Q: The target is an OsmC family peroxiredoxin from Bacteroidota.

Target sequence: MTKVTANNGKENYLVEIHSPSGNRIIADEPEEKGGQDKGFSPKELLASALAACTSATVRIFCNRKEWDAKNVHVEIELVEEEGKTIFNRKLQLEGNLDETQRHTLLNVANACPIHKILTHAITVETTLV

Starting minibinder: MSEELREVLDFYGNLVEDMVKDIEKQIEEGKKTEEEGVEAFIDMLLDMMDMYIEDLKKALANQ

In silico complex, binder last:
Amino acid sequence: MTKVTANNGKENYLVEIHSPSGNRIIADEPEEKGGQDKGFSPKELLASALAACTSATVRIFCNRKEWDAKNVHVEIELVEEEGKTIFNRKLQLEGNLDETQRHTLLNVANACPIHKILTHAITVETTLV
Amino acid sequence: MSEELREVLDFYGNLVEDMVKDIEKQIEEGKKTEEEGVEAFIDMLLDMMDMYIEDLKKALANQ
Repeated sequence: MTKVTANNGKENYLVEIHSPSGNRIIADEPEEKGGQDKGFSPKELLASALAACTSATVRIFCNRKEWDAKNVHVEIELVEEEGKTIFNRKLQLEGNLDETQRHTLLNVANACPIHKILTHAITVETTLV
Repeated sequence: MSEELREVLDFYGNLVEDMVKDIEKQIEEGKKTEEEGVEAFIDMLLDMMDMYIEDLKKALANQ
């Protein structure tokens, strides 16, 4: 199971997040939103999850197939509209890859676990302890 | 069913589903004939089958 813990001292938006194995990140907001710009915004962290999952999934597939992907570059833009959120993902592949391989890698990107999570029904359950 | 086996089935199931949608779109856009689309799909399936079988075997051995 995946678990993280987040703690805020008293500064608006400034949050320290830990994994069980001891990895640490800082979440914040830009100064124009009242933050300190010391870390990724929560929405940037959400986009980062998709970017990392896409990059890793494509890279792992290429390595296992011995396909020459010299660089896997991913850009995620998060756009909010009435009643929905759109993740615009751009996948750029540098290397000796033909058109068929590039289409396969697009399919691979769409199969990444975070993509599935974001495109299926999500339930958030809250408990006050 | 173990969480690892479920993850393997989900990944390759989603991959196959997306391949079908992609090829159908290429046929509708006139970039491939139906025959070319079926051939491309078969090639992509053959290309991924070793990995799918290996990942299934690994998931079962870890139970």

A: All structures and binding effects discussed here are predictions, and none has been measured.

Q: The first candidate is Met51Tyr. In the binder's second helix, Met51 rests against target Phe61, Arg64 and Lys65. What does tyrosine do there?

A: It is expected to reduce affinity, so the starting design remains the parent sequence. No reliable bound structure emerges, but the rigid ring may be too bulky for this spot.

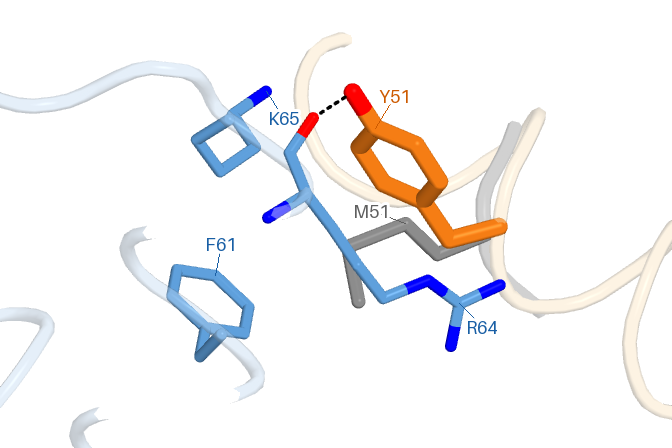
Met51Tyr, with the old side chain in gray, the new one in orange and target Phe61, Arg64 and Lys65 in blue. Dashes in these pictures mark polar contacts in a single prediction; the text goes by what most predictions agree on, which may be fewer bonds.

Q: Gln26Leu/Met51Val changes that same methionine along with first-helix Gln26, which grazes target His103. How does it compare?

A: It ranks about level with the parent sequence and is not kept. Val51 retains methionine's partners and Leu26 settles against target His103, though their separate effects are unknown.

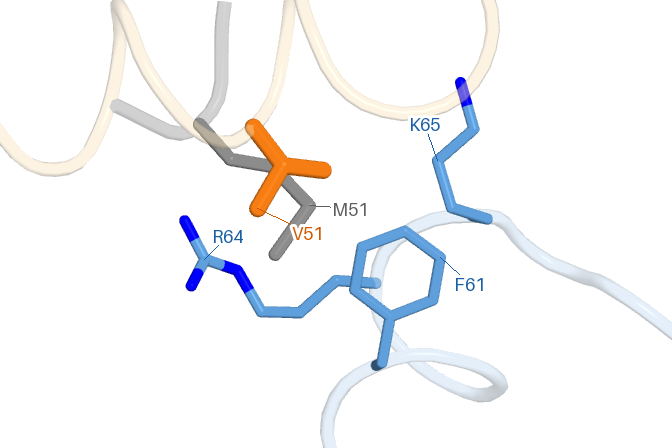
Met51Val beside target Phe61, Arg64 and Lys65.

Q: What about Phe11Leu/Gln26Asn? Phe11, in the first helix, lies against target Thr57 and Ala111, while Gln26 skims His103.

A: Computed binding goes down, and the pair is dropped. The candidate cannot be placed with confidence. Losing the aromatic ring may cost packing, but either substitution could be responsible.

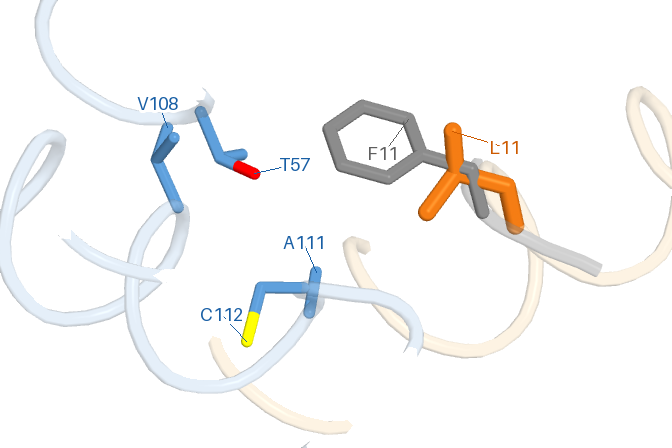
Phe11Leu, overlaid on the earlier design's pose, with target Thr57, Val108, Ala111 and Cys112.

Q: Second-helix Asp47 touches target Trp67 and has a backbone hydrogen bond with Lys65. What happens with Asp47Ala?

A: Predicted affinity hardly moves, and the parent sequence stays. Alanine preserves both contacts, suggesting that neither needs the carboxylate. Binder Asp18 loses its hydrogen bonds to target Asn107 and Asn110 at no evident cost.

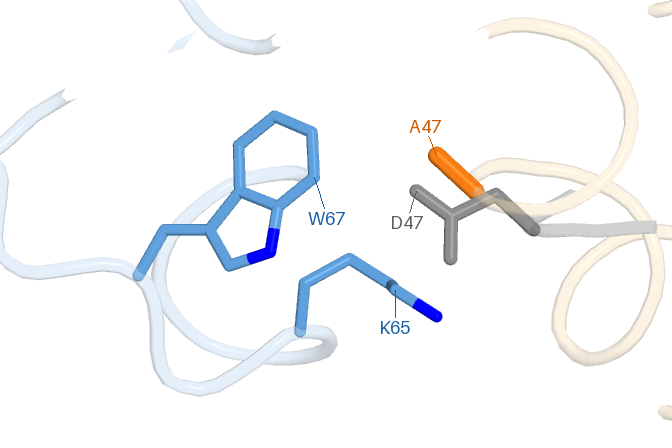
Asp47Ala next to target Lys65 and Trp67.

Q: In Asp43Lys/Met51Leu, second-helix Asp43 starts with no stable target contact, and Met51 with target Phe61, Arg64 and Lys65. Where does this candidate rank?

A: Higher, and it becomes the parent sequence. Lys43 forms a salt bridge with target Asp98 and leans on Thr100, while Leu51 keeps methionine's neighbors. Binder Gln26 also gains a hydrogen bond to target His103. Both charge pairing and a snugger leucine could contribute, and this comparison cannot separate them.

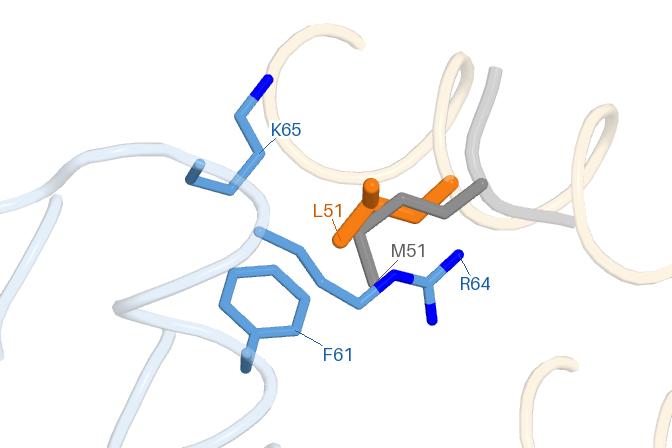
Met51Leu among target Phe61, Arg64 and Lys65.

Q: Nearby, binder Met44 lies across target Thr100, His103 and Thr104. How does Met44Leu fare?

A: It ranks lower, so methionine stays. Of those partners, leucine reaches only Thr104. Its shorter, branched side chain probably cannot spread along the target helix as methionine does.

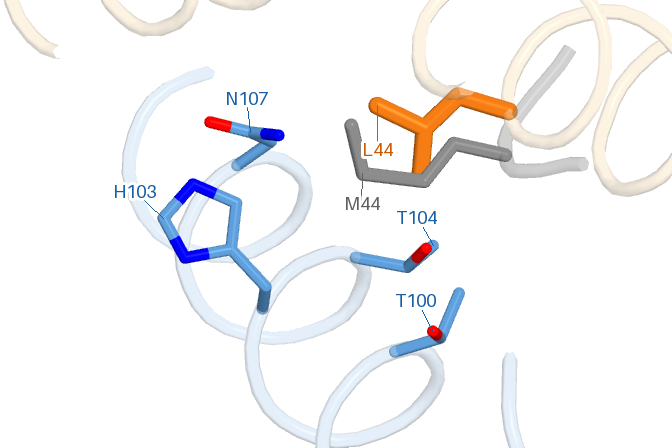
Met44Leu with target Thr100, His103, Thr104 and Asn107.

Q: Asp55, late in the second helix, makes a salt bridge with target Arg64. What is predicted for Asp55Gln?

A: A large drop in computed binding, and the substitution is set aside. The bound arrangement is uncertain, but a neutral amide presumably cannot replace the attraction between aspartate and arginine.

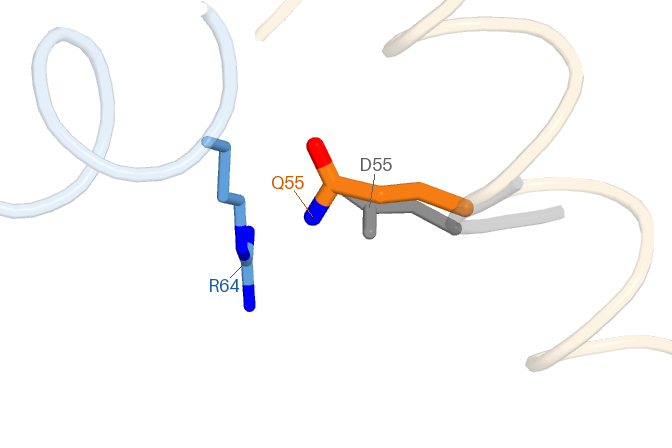
Asp55Gln near target Arg64.

Q: And Ala40Phe? This second-helix alanine only brushes target Thr100.

A: It is expected to enhance affinity and joins the parent sequence. The ring lies against target Glu99, Thr100 and His103, likely covering surface that a methyl group leaves open. Binder Asp47 gains a hydrogen bond to target Thr104, although Lys43 gives up its salt bridge.

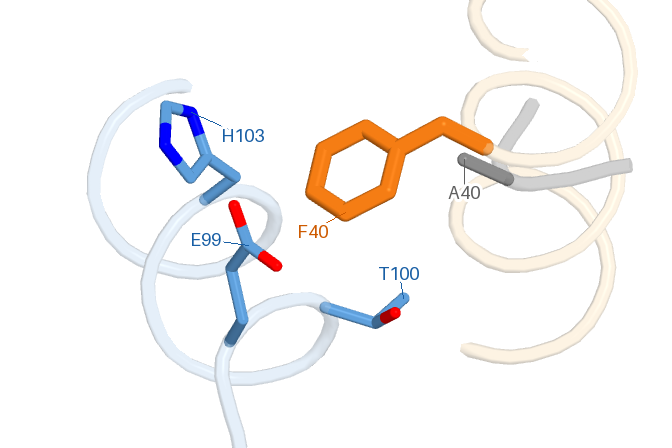
Ala40Phe alongside target Glu99, Thr100 and His103.

Q: Asp50Pro replaces a second-helix residue that forms a salt bridge with target Lys65. What follows?

A: The candidate ranks lower and is not carried forward. Proline makes no lasting target contact, and binder Asp47 loses touch with target Thr104. Besides removing the charge pair, proline may distort the helix, since it lacks a backbone amide hydrogen.

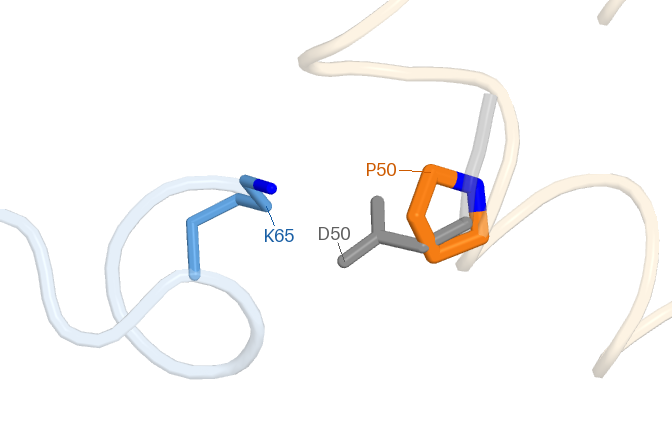
Asp50Pro near target Lys65.

Q: Binder Phe40 now covers target Glu99, Thr100 and His103. How does Phe40Asn compare?

A: Computed binding falls, so phenylalanine is retained. Asparagine donates or accepts a hydrogen bond at target Thr100 but loses the broader packing. Together with the alanine result, this suggests that covering surface is what counts here.

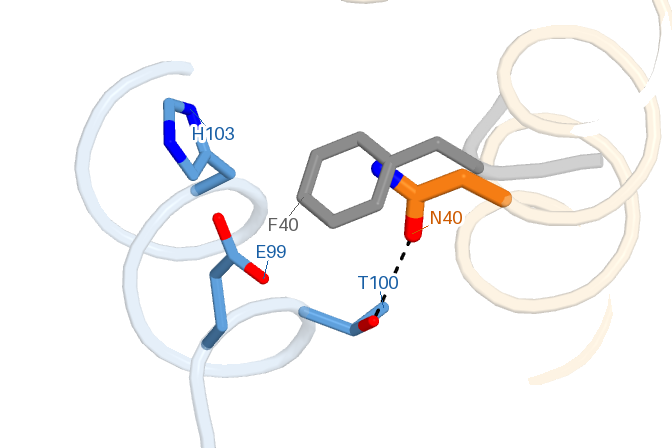
Phe40Asn with target Glu99, Thr100 and His103.

Q: What of Asp47Ile/Asp55Leu? Asp47 contacts target Lys65, Trp67 and Thr104, and Asp55 pairs with target Arg64.

A: This pair is expected to reduce affinity sharply and is discarded. There is no dependable pose to inspect. Loss of the Asp55 charge is a plausible cause, given Asp55Gln, though isoleucine may add a penalty of its own.

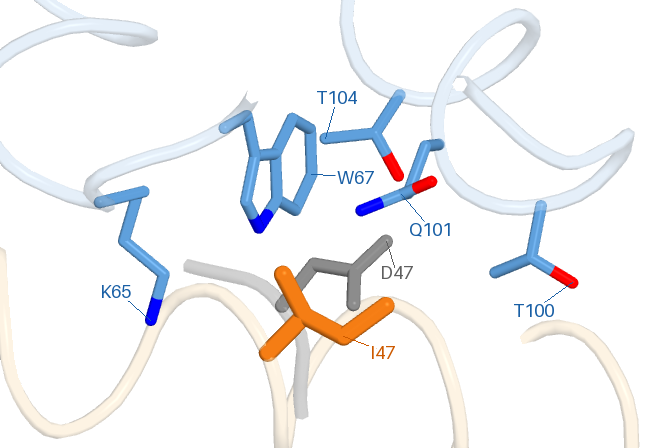
Asp47Ile amid target Lys65, Trp67, Thr100, Gln101 and Thr104.

Q: Lys43Gly/Lys58Glu alters two second-helix lysines. Lys43 rests on target Thr100, and Lys58 sits near the likewise positive target Arg64. What is the net effect?

A: A lower rank, leaving the parent sequence unchanged. Gly43 scarcely reaches Thr100, and Glu58 finds no steady partner. Lost packing and glycine's weak helix propensity may outweigh any relief of repulsion, but neither substitution is assessed alone.

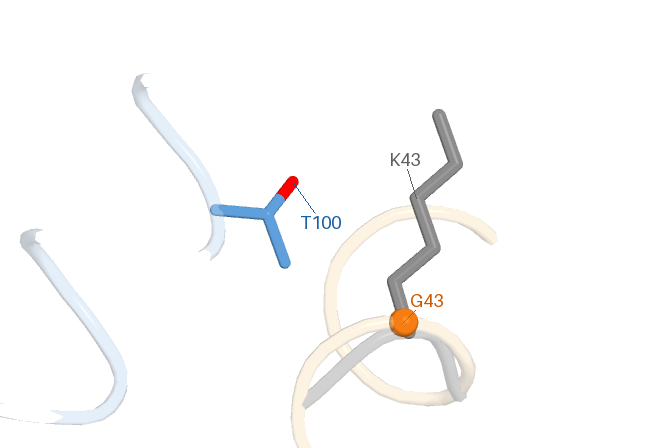
Lys43Gly beside target Thr100.

Q: How about Phe11Met/Glu54Asp? Phe11 meets target Thr57 and Ala111, while second-helix Glu54 has a salt bridge to target Arg64.

A: Computed binding is essentially unchanged, and the pair is not adopted. Met11 touches Ala111 but not Thr57, and Asp54 maintains the salt bridge. Keeping a long hydrophobic side chain and an acid, respectively, seems sufficient in this combination.

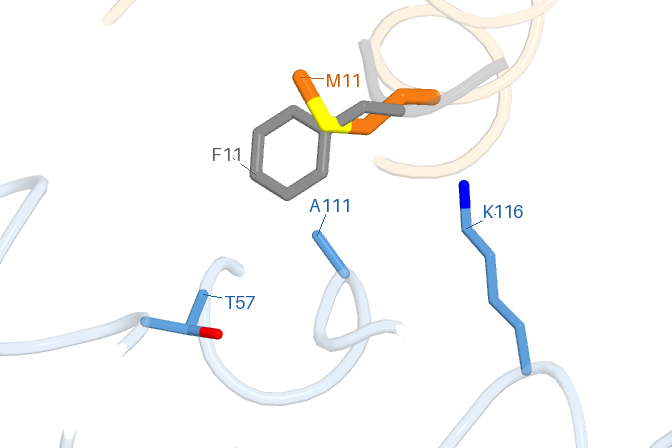
Phe11Met with target Thr57, Ala111 and Lys116.

Q: First-helix Leu15 nestles against target Asn107, Val108 and Ala111. What does Leu15Phe do?

A: It is expected to reduce affinity, so leucine remains. Phenylalanine keeps Asn107 and Val108 but misses Ala111, and binder Phe11 comes away from target Thr57. The larger ring may nudge this stretch of helix off the target.

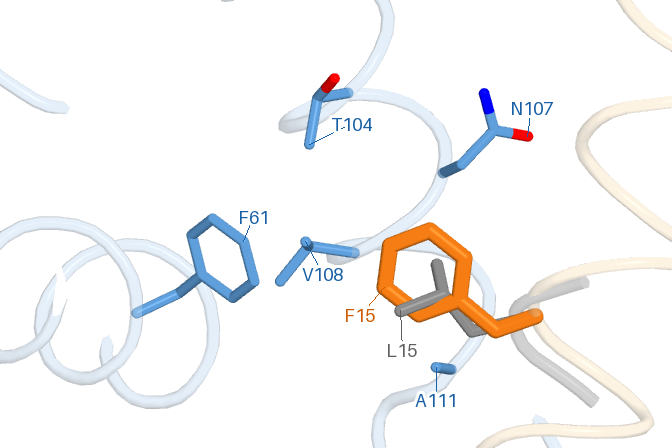
Leu15Phe among target Phe61, Thr104, Asn107, Val108 and Ala111.

Q: In the current parent sequence, Met44 lies on target His103 and Thr104. Where does Met44Ala land?

A: It ranks lower and is left behind. Alanine makes only glancing contact with target Thr100 and Thr104, although binder Lys43 regains its salt bridge to target Asp98. As with leucine, the likely shortfall is reach.

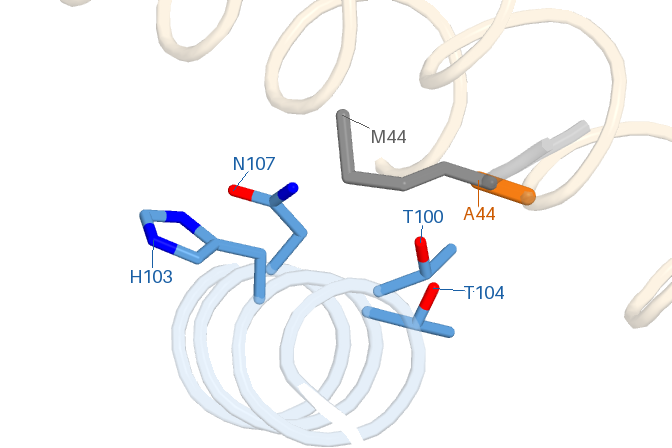
Met44Ala facing target Thr100, His103, Thr104 and Asn107.

Q: What does Asp55Gln do with Phe40 in place? Asp55 still pairs with target Arg64.

A: Computed binding again drops steeply, and aspartate stays. Gln55 hardly engages Arg64, and the salt bridge from binder Glu54 to that arginine disappears too. Asp55 may therefore hold the arginine where both acids can reach it.

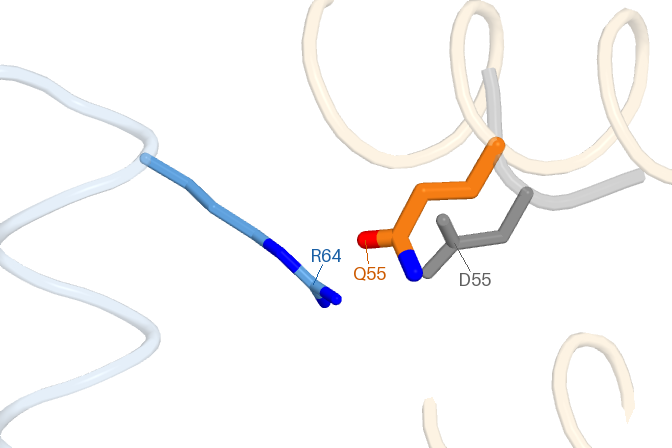
Asp55Gln and target Arg64.

Q: First-helix Asp18 presses against target Asn107 and Asn110 and forms a salt bridge with Lys116. How does Asp18Ser rank?

A: Far higher, making this candidate the parent sequence. Serine forgoes the salt bridge but hydrogen-bonds to both asparagines, and binder Asn14 comes to rest on target Ala111. A small hydroxyl probably fits here more easily than a carboxylate, which is costly to strip of water.

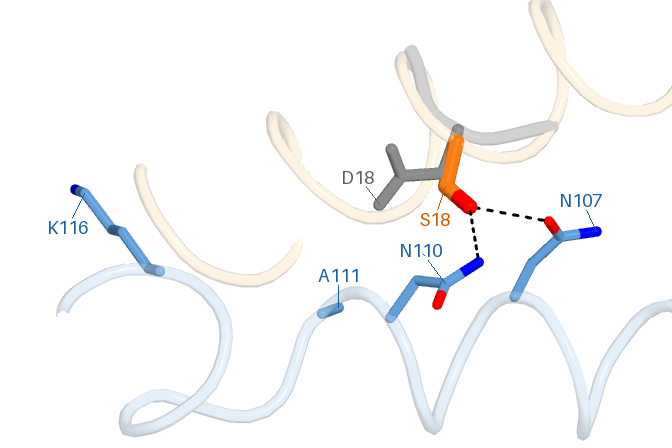
Asp18Ser with target Asn107, Asn110, Ala111 and Lys116.

Q: Leu51Met restores the starting residue where leucine touches target Phe61, Arg64 and Lys65. What is the result?

A: Computed binding goes down, so leucine is kept. Methionine has the same partners, and the contacts do not explain the gap; perhaps leucine has less flexibility to lose on binding. This single substitution supports a contribution from leucine in Asp43Lys/Met51Leu.

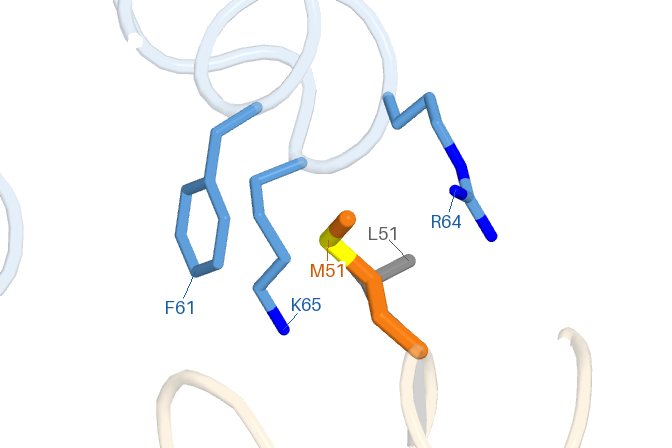
Leu51Met against target Phe61, Arg64 and Lys65.

Q: And Asp47Gln? Asp47 has its backbone hydrogen bond with target Lys65, touches Trp67 and Thr104, and also hydrogen-bonds to Thr104.

A: Little change in affinity is expected, and the parent sequence stands. Glutamine preserves the hydrogen bonds and the Trp67 contact while extending to target Thr100 and Gln101. Like alanine earlier, it suggests a tolerant position, where extra contacts need not bring any gain.

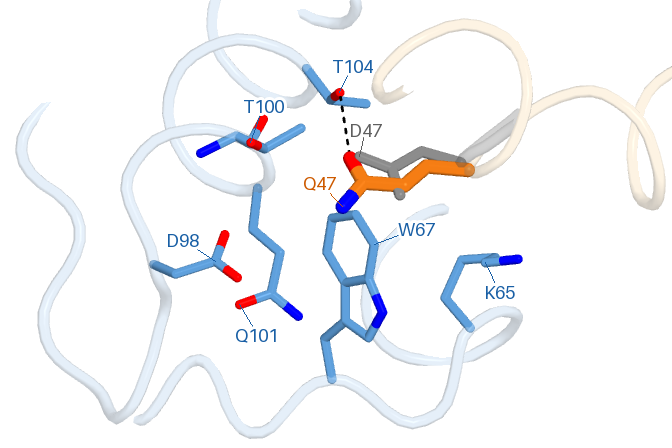
Asp47Gln surrounded by target Lys65, Trp67, Asp98, Thr100, Gln101 and Thr104.

Q: Which candidate ranks best overall?

A: The one carrying Asp18Ser/Ala40Phe/Asp43Lys/Met51Leu. It ranks far above the starting design, and its interface is predicted with confidence.

Its sequence: MSEELREVLDFYGNLVESMVKDIEKQIEEGKKTEEEGVEFFIKMLLDMMDLYIEDLKKALANQ

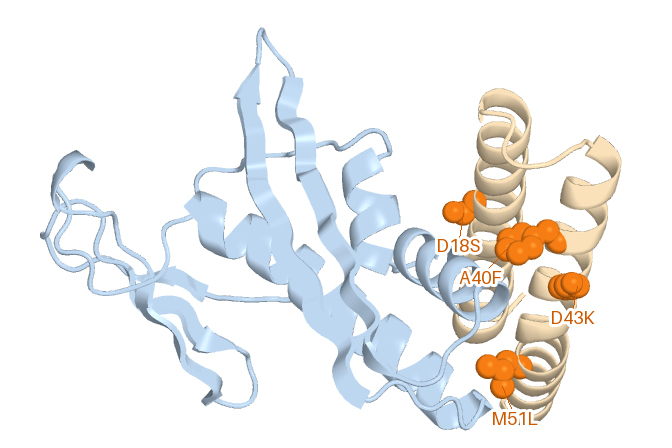
The whole final complex, with the target in pale blue, the binder in pale orange and side chains that differ from the start as orange spheres.

Q: What does this target want from a binder?

A: On the binder's first helix, the predictions favor a small hydrogen-bonding serine at position 18, facing target Asn107 and Asn110. Nearby they favor leucine at 15, against target Asn107 and Val108, and accept phenylalanine or, in one paired candidate, methionine at 11. Binder Asp10 pairs with target Lys116, and Asp22 hydrogen-bonds to target His103 and Asn107, though no candidate probes either.

On the second helix, they favor an aromatic ring at 40 and a long, flexible methionine at 44, together covering the target helix from Glu99 to Thr104. Leucine is preferred at 51, beside target Phe61. Acids at 50, 54 and 55 meet target Lys65 and Arg64, and every candidate lacking Asp55 shows a large loss in computed binding. Position 47 is more forgiving, accepting aspartate, alanine or glutamine.

The predictions argue against removing the charge at 55, placing aromatic rings at 15 or 51, and using shorter side chains at 40 or 44. They also disfavor proline at 50 and, less certainly, glycine at 43, both of which tend to destabilize a helix.